# Substitutions in a nanobody modelled against beta-lactamase

The target was a bacterial beta-lactamase, possibly a single domain of it.

Target sequence: MKKIILILTLLLITGLCANQDRNATLEGMKQESIQAYKNGQYTKVIEIESKAFKLGRKNSPNYIASMYRYKLLDHDKAIMWYKIGVEHNNSSSAYNLATLYQTYESFKLAEEYYLKSNKLGGKSAPYALGLLYKKKLKNYPKAIEWYKKAVDIGDANGAYALGILYRTEKRDYKEAEKWFIKALKMKHRNAPYNLARLYENDLKEYEKAIDVYKYFLVSHPNDKEVKETIKRLESL

Starting nanobody, numbered sequentially rather than by an antibody scheme: EVQLQASGGGLVQAGGSLRLSCAASRSISTLKGMGWYRQAPGKQRELVASIIVKNKKNYPDSVKGRFAISRDNAENTVYLQMNSLKPEDTAVYYCNTLDKKFRSFWGQGTQVTVSS

A model of the two together, with the target as the first chain:
């Protein structure tokens, strides 16, 4: 019994040391990669991240692809590495591949990989799908569906985009008000200004417009246009 | 599946101009992107010009204003006009295309040498 317990304890200690060594190596590689990036050594970043991927860093294909995409401007290799990331269930790789296809106006492929990013738990994918359906595919029912899914996972951009969509495409100003208020409560930085504009220009509720413009000025104290607008509305 | 023939390199004095050509074996009107890259000895390959959908053109700061990419769909040819050449522009220049499936095809390089 003592010998068996000692053997099992040594095996556990050896496994813990191997994990700690691997984790220390991966942390060291992360710092090297960051420094190489700051130094403009992008092929060195790719080399370091390729090794880190073999040691189990799951997000390395996304970093490698981003170096090819944004720094080396080699989109063929960027697509290859994003696809490797997707095969390893990396939601960021799926998201970024979708955005790359979108820059080539390949909207069917962009949709496919945004949907895959969402399925993998990518929290940026619902809002991006809403934008794709609204701006590129002109499918407002699907845009609304995906913006609502963005709101459900806490993305304030979804509520803001619903406010804009109802105001501009549906001309349903009461529904737009509800979504801009939701976005404001979710701390969306553009929601106060747009809610105030809705009250001023579409709903003609000038006292509410003034209140929301004053709220906007708390974080934008030097906005002369809004100050002039408040003065004008107060004189009515 | 796309074969690329690059030409037009050579020796030129600083301040001079060269025009590189890249003839494609197939129609270039359906390609997703076309580009010119260069690689000097001991340096990483870098983009010098690209043209993608809707004729969107990209240049790094090192060549912006001096280099111009263009295409002639009727001749299936992509061009790089290089003006105000500097010794640091000395490199092997490669053309590249992306097809509709985003597969990359590379031409053979052409040497550009800029003397002082």
């Amino acid at each position: 019994m003592k010998k068996i317990i000692l053997i099992l304890t040594l095996l556990l200690i050896t496994g813990l040391c191997a994990n700690q060594d691997r984790n220390a190596t991966l942390e060291g590689m992360k710092q090297e990669s960051i420094q190489a990036y700051k130094n403009g050594q992008y092929t060195k970043v790719i080399e370091i991240e390729s090794k880190a991927f073999k040691l189990g860093r799951k997000n390395s294909p996304n970093y490698i692809a981003s170096m090819y995409r944004y720094k080396l401007l080699d989109h063929d290799k960027a697509i290859m590495w994003y696809k490797i990331g997707v095969e390893h269930n990396n939601s960021s790789s799926a998201y970024n591949l979708a955005t790359l296809y979108q820059t080539y106006e390949s909207f069917k492929l962009a949709e496919e990989y945004y949907l895959k990013s969402n399925k993998l738990g990518g929290k940026s994918a619902p809002y991006a799908l809403g934008l794709l359906y609204k701006k590129k595919l002109k499918n407002y029912p699907k845009a609304i569906e995906w913006y609502k899914k963005a709101v459900d996972i806490g993305d304030a951009n979804g509520a803001y985009a619903l406010g804009i969509l109802y105001r501009t495409e549906k001309r349903d100003y009461k529904e737009a008000e509800k979504w801009f208020i939701k976005a404001l409560k979710m701390k969306h930085r553009n929601a106060p200004y747009n809610l105030a504009r809705l009250y001023e220009n579409d709903l003609k509720e000038y006292e509410k417009a003034i209140d929301v413009y004053k709220y906007f000025l708390v974080s934008h104290p030097n906005d002369k246009e809004v100050k002039e607008t408040i003065k004008r509305l107060e004189s009515l | 599946e796309v074969q690329l023939q690059a030409s037009g390199g050579g020796l030129v004095q600083a301040g001079g101009s060269l025009r590189l050509s890249c003839a494609a074996s197939r129609s270039i009107s359906t390609l997703k992107g076309m580009g010119w890259y260069r690689q000097a000895p001991g340096k990483q390959r870098e983009l010098v010009a690209s043209i993608i959908v809707k004729n969107k053109k990209n240049y790094p700061d090192s060549v912006k204003g001096r280099f111009a990419i263009s295409r002639d769909n009727a001749e299936n040819t992509v061009y790089l006009q290089m003006n105000s050449l500097k010794p640091e522009d000395t490199a092997v220049y490669y053309c590249n295309t992306l097809d509709k499936k985003f597969r990359s095809f590379w031409g053979q390089g052409t040497q550009v040498t800029v003397s002082s």

Every structure and outcome below reflects a computed picture of the interface, and none was measured at the bench.

## CDR2 and the target surface from L73 to D76

The first mutant was I52->T/S104->Q. In the starting design, which served as the template, I52 in CDR2 rested against target Y104, while the binder's S104 in CDR3 only grazed target D76. The pair was disfavored by the calculation and was not kept. The mutant could not be placed reliably on the target, so its contacts were unknown. A smaller, more polar threonine may have covered the tyrosine ring less well, or glutamine may have been too long for the space beside the aspartate.

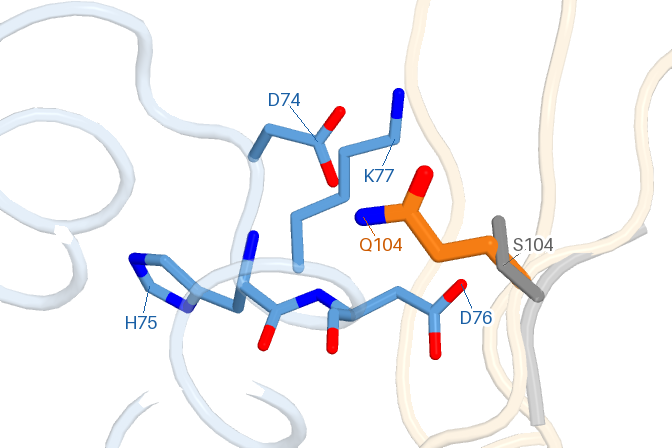
S104->Q is shown near target D74, H75, D76 and K77, with the mutant laid onto the earlier design's pose, the old side chain in gray, the new one in orange and target residues in blue. Dashes in these pictures mark polar contacts in a single prediction; a bond that most other predictions lack is treated as absent in the text.

N58->L changed a CDR2 asparagine that had no lasting contact with the target. Predicted binding was much stronger, and this mutant became the template. The leucine lightly brushed target L73 and H75. In this model, binder S104 also formed a hydrogen bond to target D76, and framework Y37 lay against target D74 and hydrogen-bonded to it. A nonpolar side chain probably suited the neighborhood of target L73 better than an amide, which is costly to remove from water without a bonding partner. Still, the leucine's own light contacts did not fully explain so large a gain.

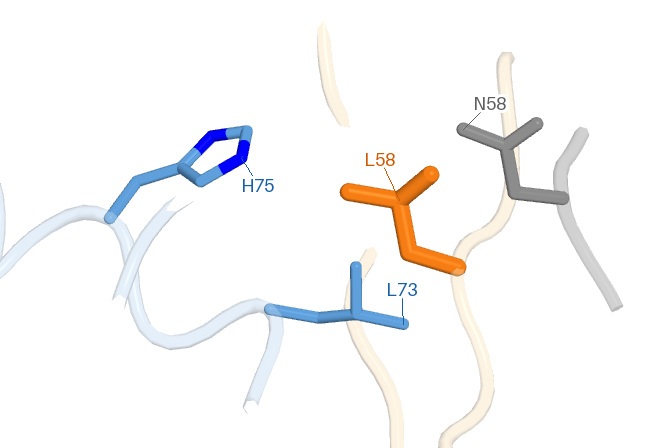
N58->L is shown with target L73 and H75.

## The loops facing target D76 and Y104 to S106

K32->F/S104->Y put aromatic rings in place of two polar binder side chains. K32 in CDR1 had donated a hydrogen bond to target S106, and S104 had bonded to target D76. By the score, the mutant was far inferior to the template, which stayed as it was. F32 made only glancing contact with target Y104 and S106, and the new tyrosine leaned on target D76 without bonding to it. Binder L98 gained contact with target Y104, but binder Y37 lost both its bond and its packing with target D74. Trading hydrogen bonds for bulk was the likely cost, although neither substitution could be singled out.

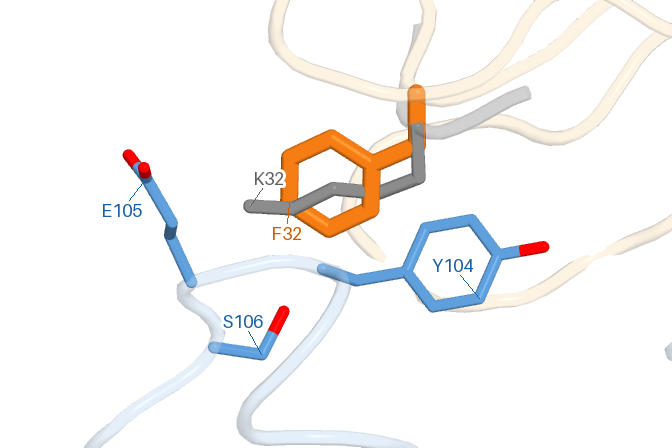
K32->F is shown with target Y104, E105 and S106.

Next came K54->P/S104->T. K54 in CDR2 had lain along target E105 and formed a salt bridge with it, while binder S104 had held its bond to target D76. These substitutions were predicted to be strongly deleterious and were dropped. No trustworthy arrangement of the complex emerged. Proline cannot pair with a carboxylate and restricts the backbone, so it may have both removed an attraction and bent the loop. Threonine retains a hydroxyl, but its extra methyl group could also have interfered.

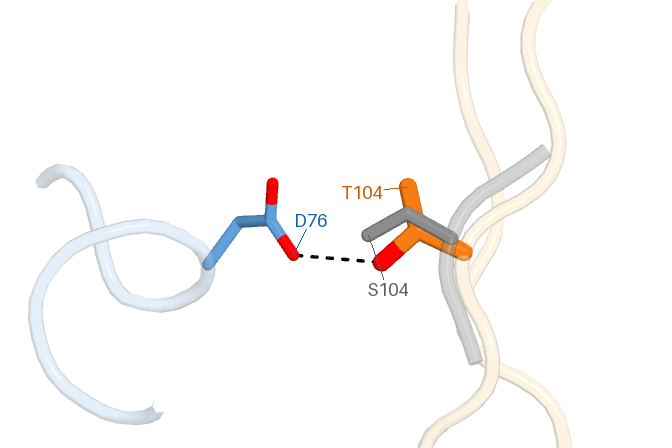
S104->T is shown beside target D76.

Y59->W/F102->Y/S104->Y enlarged three binder side chains. Y59 in CDR2 had just reached target L73, F102 in CDR3 had nestled among target I79, Y101, Y104, S106 and L109, and S104 had bonded to target D76. The calculation heavily disfavored the combination, and the template was retained. The modelled placement was too uncertain to assign contacts. Tyrosine at binder position 104 had now appeared in two poor mutants, which suggested that a large ring did not suit that site, but both carried other substitutions.

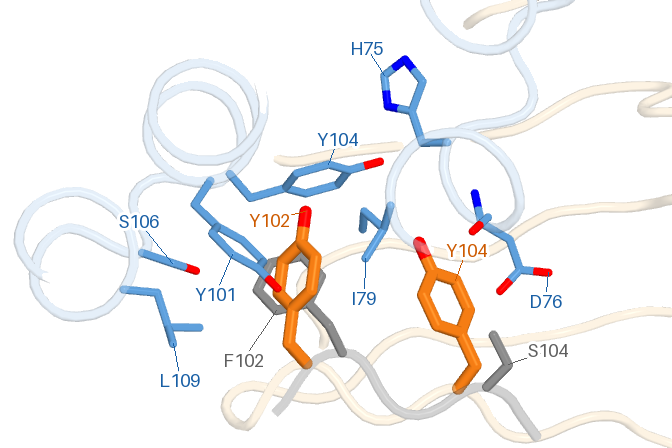
F102->Y and S104->Y are shown with target H75, D76, I79, Y101, Y104, S106 and L109.

## CDR1 and CDR2 around target Y104 and E105

In G33->S/K54->R, the CDR1 glycine had made no persistent contact, and the CDR2 lysine had supplied packing and a salt bridge to target E105. The mutant was superior by the score, and both substitutions entered the template. S33 sat at the edge of target Y104, while R54 preserved the salt bridge. Binder K32 now also rested on target Y104 and bonded to its backbone. Arginine's broad guanidinium group may have met the glutamate more easily, or replacing a flexible glycine may have steadied CDR1. The two contributions could not be separated.

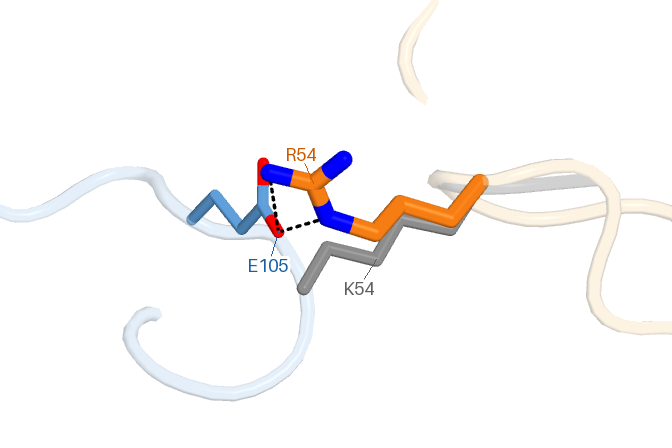
K54->R is shown with target E105.

K32->M was tested alone. The lysine had packed against target Y104 and hydrogen-bonded both to that residue's backbone and to target S106. The substitution was predicted to be neutral, so the template kept its lysine. Methionine maintained the packing and gave up the hydrogen bonds. This suggested that the aliphatic part of the side chain did much of the work here, or that the bonds roughly paid for the cost of partly burying a charge.

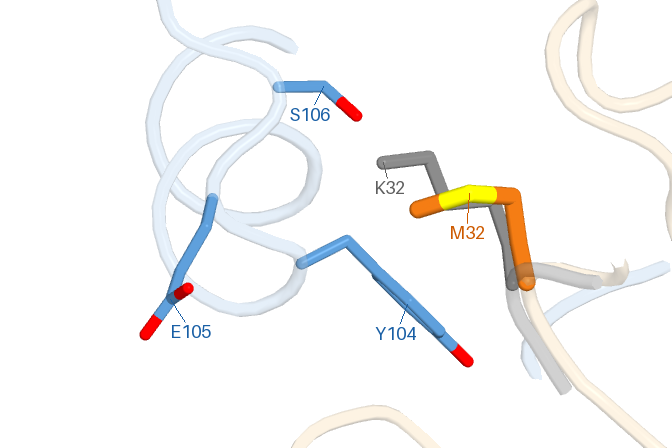
K32->M is shown with target Y104, E105 and S106.

S33->R/L58->Q altered two binder residues with faint contacts, S33 to target Y104 and L58 to target L73 and H75. Predicted binding was weaker, and neither substitution was carried forward. R33 formed a salt bridge with target D76, Q58 settled against target L73, and binder L98 picked up target Y104. However, binder Y37 lost its hydrogen bond and packing with target D74. That loss, or the return of a polar amide at position 58, may have outweighed the new charge pair.

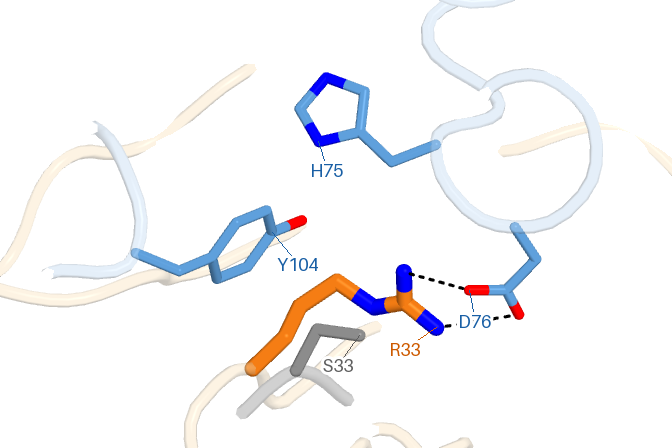
S33->R is shown with target H75, D76 and Y104.

K32->F/L58->Y/Y59->W placed large rings in CDR1 and CDR2. K32 had engaged target Y104 and S106, L58 had skimmed target L73 and H75, and Y59 had marginal contact with target L73. Together the substitutions were expected to hurt badly, and the template stood. The calculation settled on no dependable binding geometry. Crowding was a plausible cause, but without contacts to inspect it could not be traced to any one ring.

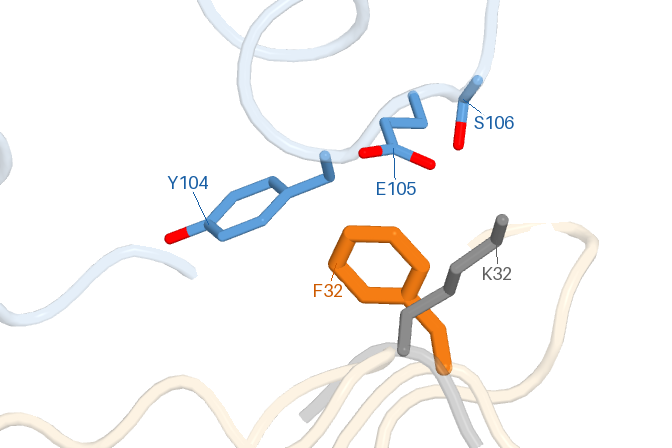
K32->F is drawn beside target Y104, E105 and S106.

## CDR3 and the target patch around I79, Y101 and L109

K101->R exchanged one basic residue for another at a CDR3 position that had no regular partner on the target. Predicted binding was essentially unchanged, and the lysine stayed. Arginine found no steady partner either, probably because this position lay outside the contact surface.

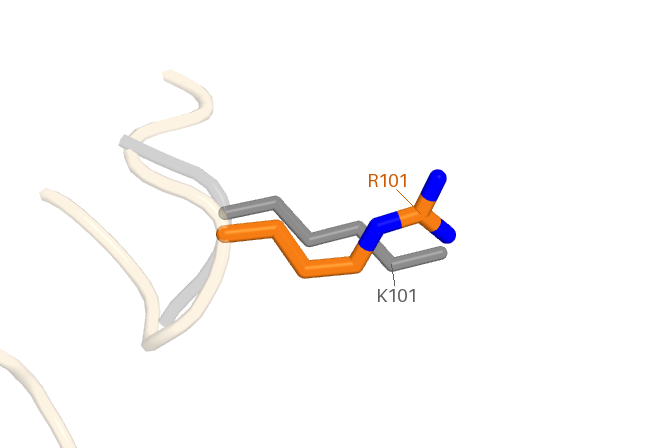
K101->R is shown with no target residue close enough to be drawn.

R54->N/F102->W replaced the arginine paired with target E105 and the phenylalanine seated among target I79, Y101, Y104, S106 and L109. The score put this mutant far below the template, and it was set aside. N54 offered target E105 a hydrogen bond in place of the salt bridge. W102 kept most of the old ring's neighbors but no longer met target S106. Elsewhere, the bonds from binder K32 to the target Y104 backbone and from binder S104 to target D76 disappeared. The missing charge, a larger ring shifting the loops, or both could have accounted for the decline.

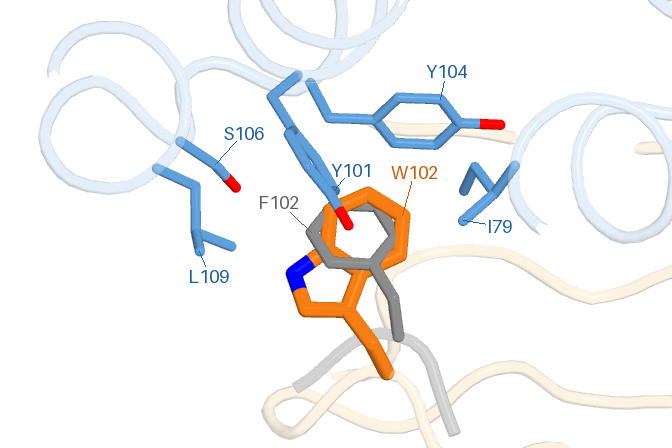
F102->W is shown with target I79, Y101, Y104, S106 and L109.

F102->Y added only a hydroxyl to the binder ring that contacted target I79, Y101, Y104, S106 and L109. The calculation neither favored nor disfavored it, and phenylalanine remained in the template. Tyrosine reproduced the packing and added a hydrogen bond to target S106, which perhaps only repaid the cost of stripping water from the hydroxyl. This tolerance also made F102->Y an unlikely sole cause of the earlier result with Y59->W/F102->Y/S104->Y.

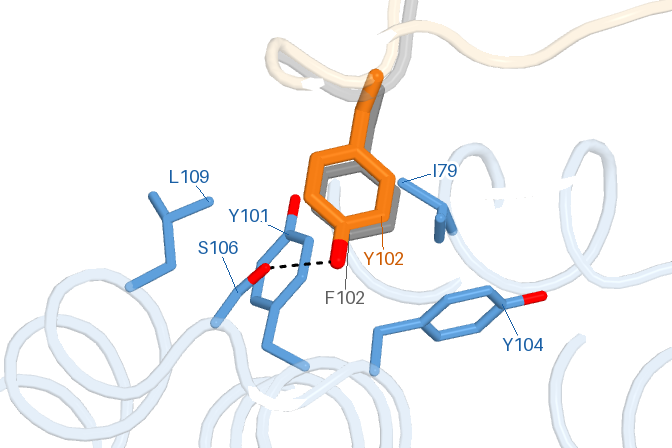
F102->Y is shown with target I79, Y101, Y104, S106 and L109.

L58->Q/F102->Y combined that change, in the same patch, with replacement of the leucine bordering target L73 and H75. Predicted binding was much weaker, and the mutant was discarded. Y102 again packed into the patch and bonded to target S106, while Q58 stayed in slight contact with target L73 and H75. Framework R45 gained a salt bridge to target D74, and binder K32 lost its bond to the target Y104 backbone. Since F102->Y alone had been neutral, L58->Q was the likely cause, at least in this pairing. That agreed with a preference for leucine over an amide at position 58, though the local contacts hardly changed.

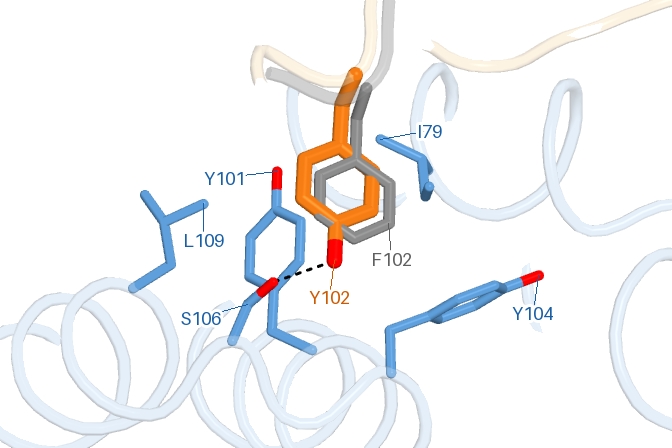
F102->Y is drawn among target I79, Y101, Y104, S106 and L109.

## CDR1 and CDR2 near target Y104 and D76

I52->Y replaced the CDR2 isoleucine that lay against target Y104. The substitution was predicted to be deleterious, so isoleucine was retained. The new ring still packed against target Y104, but binder K32 lost its hydrogen bond to that residue's backbone. Because K32->M had shed the same bond without penalty, its loss was more likely a sign of a disturbed fit around the bulkier side chain than the cause.

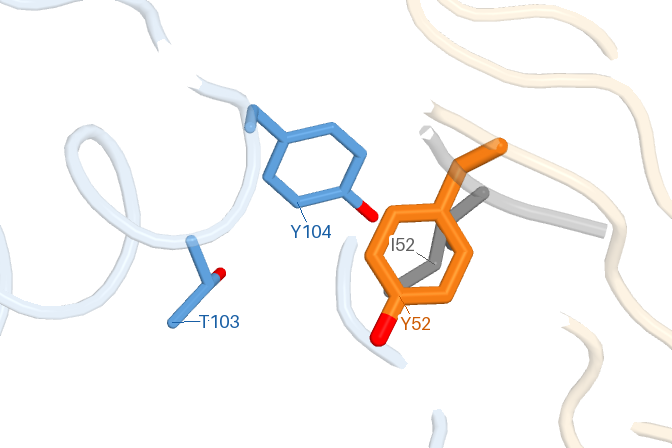
I52->Y is shown with target T103 and Y104.

T30->S/K32->M/S33->K reworked CDR1. T30 had made no stable contact, K32 had packed against target Y104 and bonded to its backbone and to target S106, and S33 had scarcely reached target Y104. This combination was favored by the calculation and became the template. S30 still had no steady partner, M32 rested on target Y104, and K33 formed a salt bridge with target D76. Binder Y37 and N96 also gained hydrogen bonds to that aspartate. Unlike in the R33 mutant, binder Y37 kept its hold on target D74. The polar network around K33 was the most plausible source of the gain, although no mutant isolated S33->K.

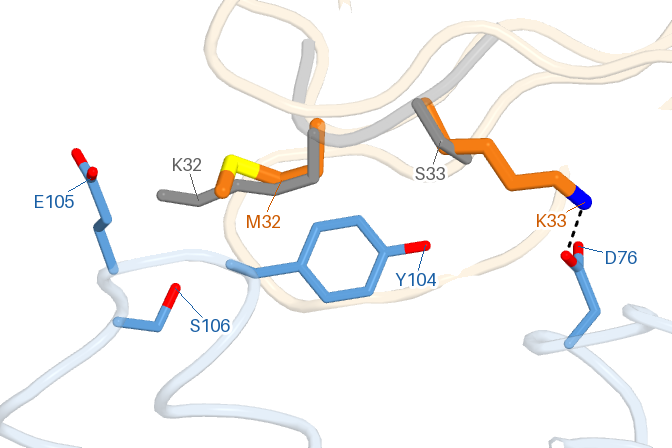
K32->M and S33->K are shown with target D76, Y104, E105 and S106.

## The whole interface

The best design overall differed from the start by T30->S/K32->M/G33->K/K54->R/N58->L. Its predicted binding was much stronger than that of the starting nanobody, and its interface was modelled with confidence.

Final sequence: EVQLQASGGGLVQAGGSLRLSCAASRSISSLMKMGWYRQAPGKQRELVASIIVRNKKLYPDSVKGRFAISRDNAENTVYLQMNSLKPEDTAVYYCNTLDKKFRSFWGQGTQVTVSS

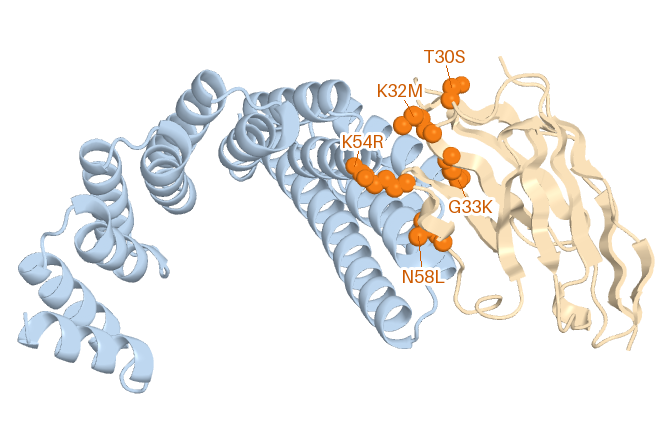
The whole final complex is shown with the target in pale blue, the binder in pale orange and the side chains that differ from the start as orange spheres.

The predictions favored nonpolar cover for target Y104, supplied by binder M32, I52, V53 and F102. Position 102 also reached target I79, Y101 and L109 and accepted phenylalanine or tyrosine, while position 32 accepted the long, flexible chain of methionine or lysine. Beside target L73, where framework L47 also packed, leucine at binder position 58 gave the clearest gain from a single substitution.

At the target's acidic residues, the predictions favored positive charges and hydrogen-bond donors. Arginine or lysine at binder position 54 paired with target E105. Binder K33, Y37, N96 and S104 surrounded target D76, with binder L98 packed alongside and Y37 also holding target D74.

The calculation argued against an amide at binder position 58 and tyrosine at 52. Mutants that removed the charge at 54, replaced the small serine at 104, or introduced phenylalanine at 32, tyrosine at 58 or tryptophan at 59 or 102 were also disfavored, though these changes were only seen in combinations. A new hydrogen bond or salt bridge did not ensure stronger predicted binding, and the favored designs added contacts while preserving the surrounding fit.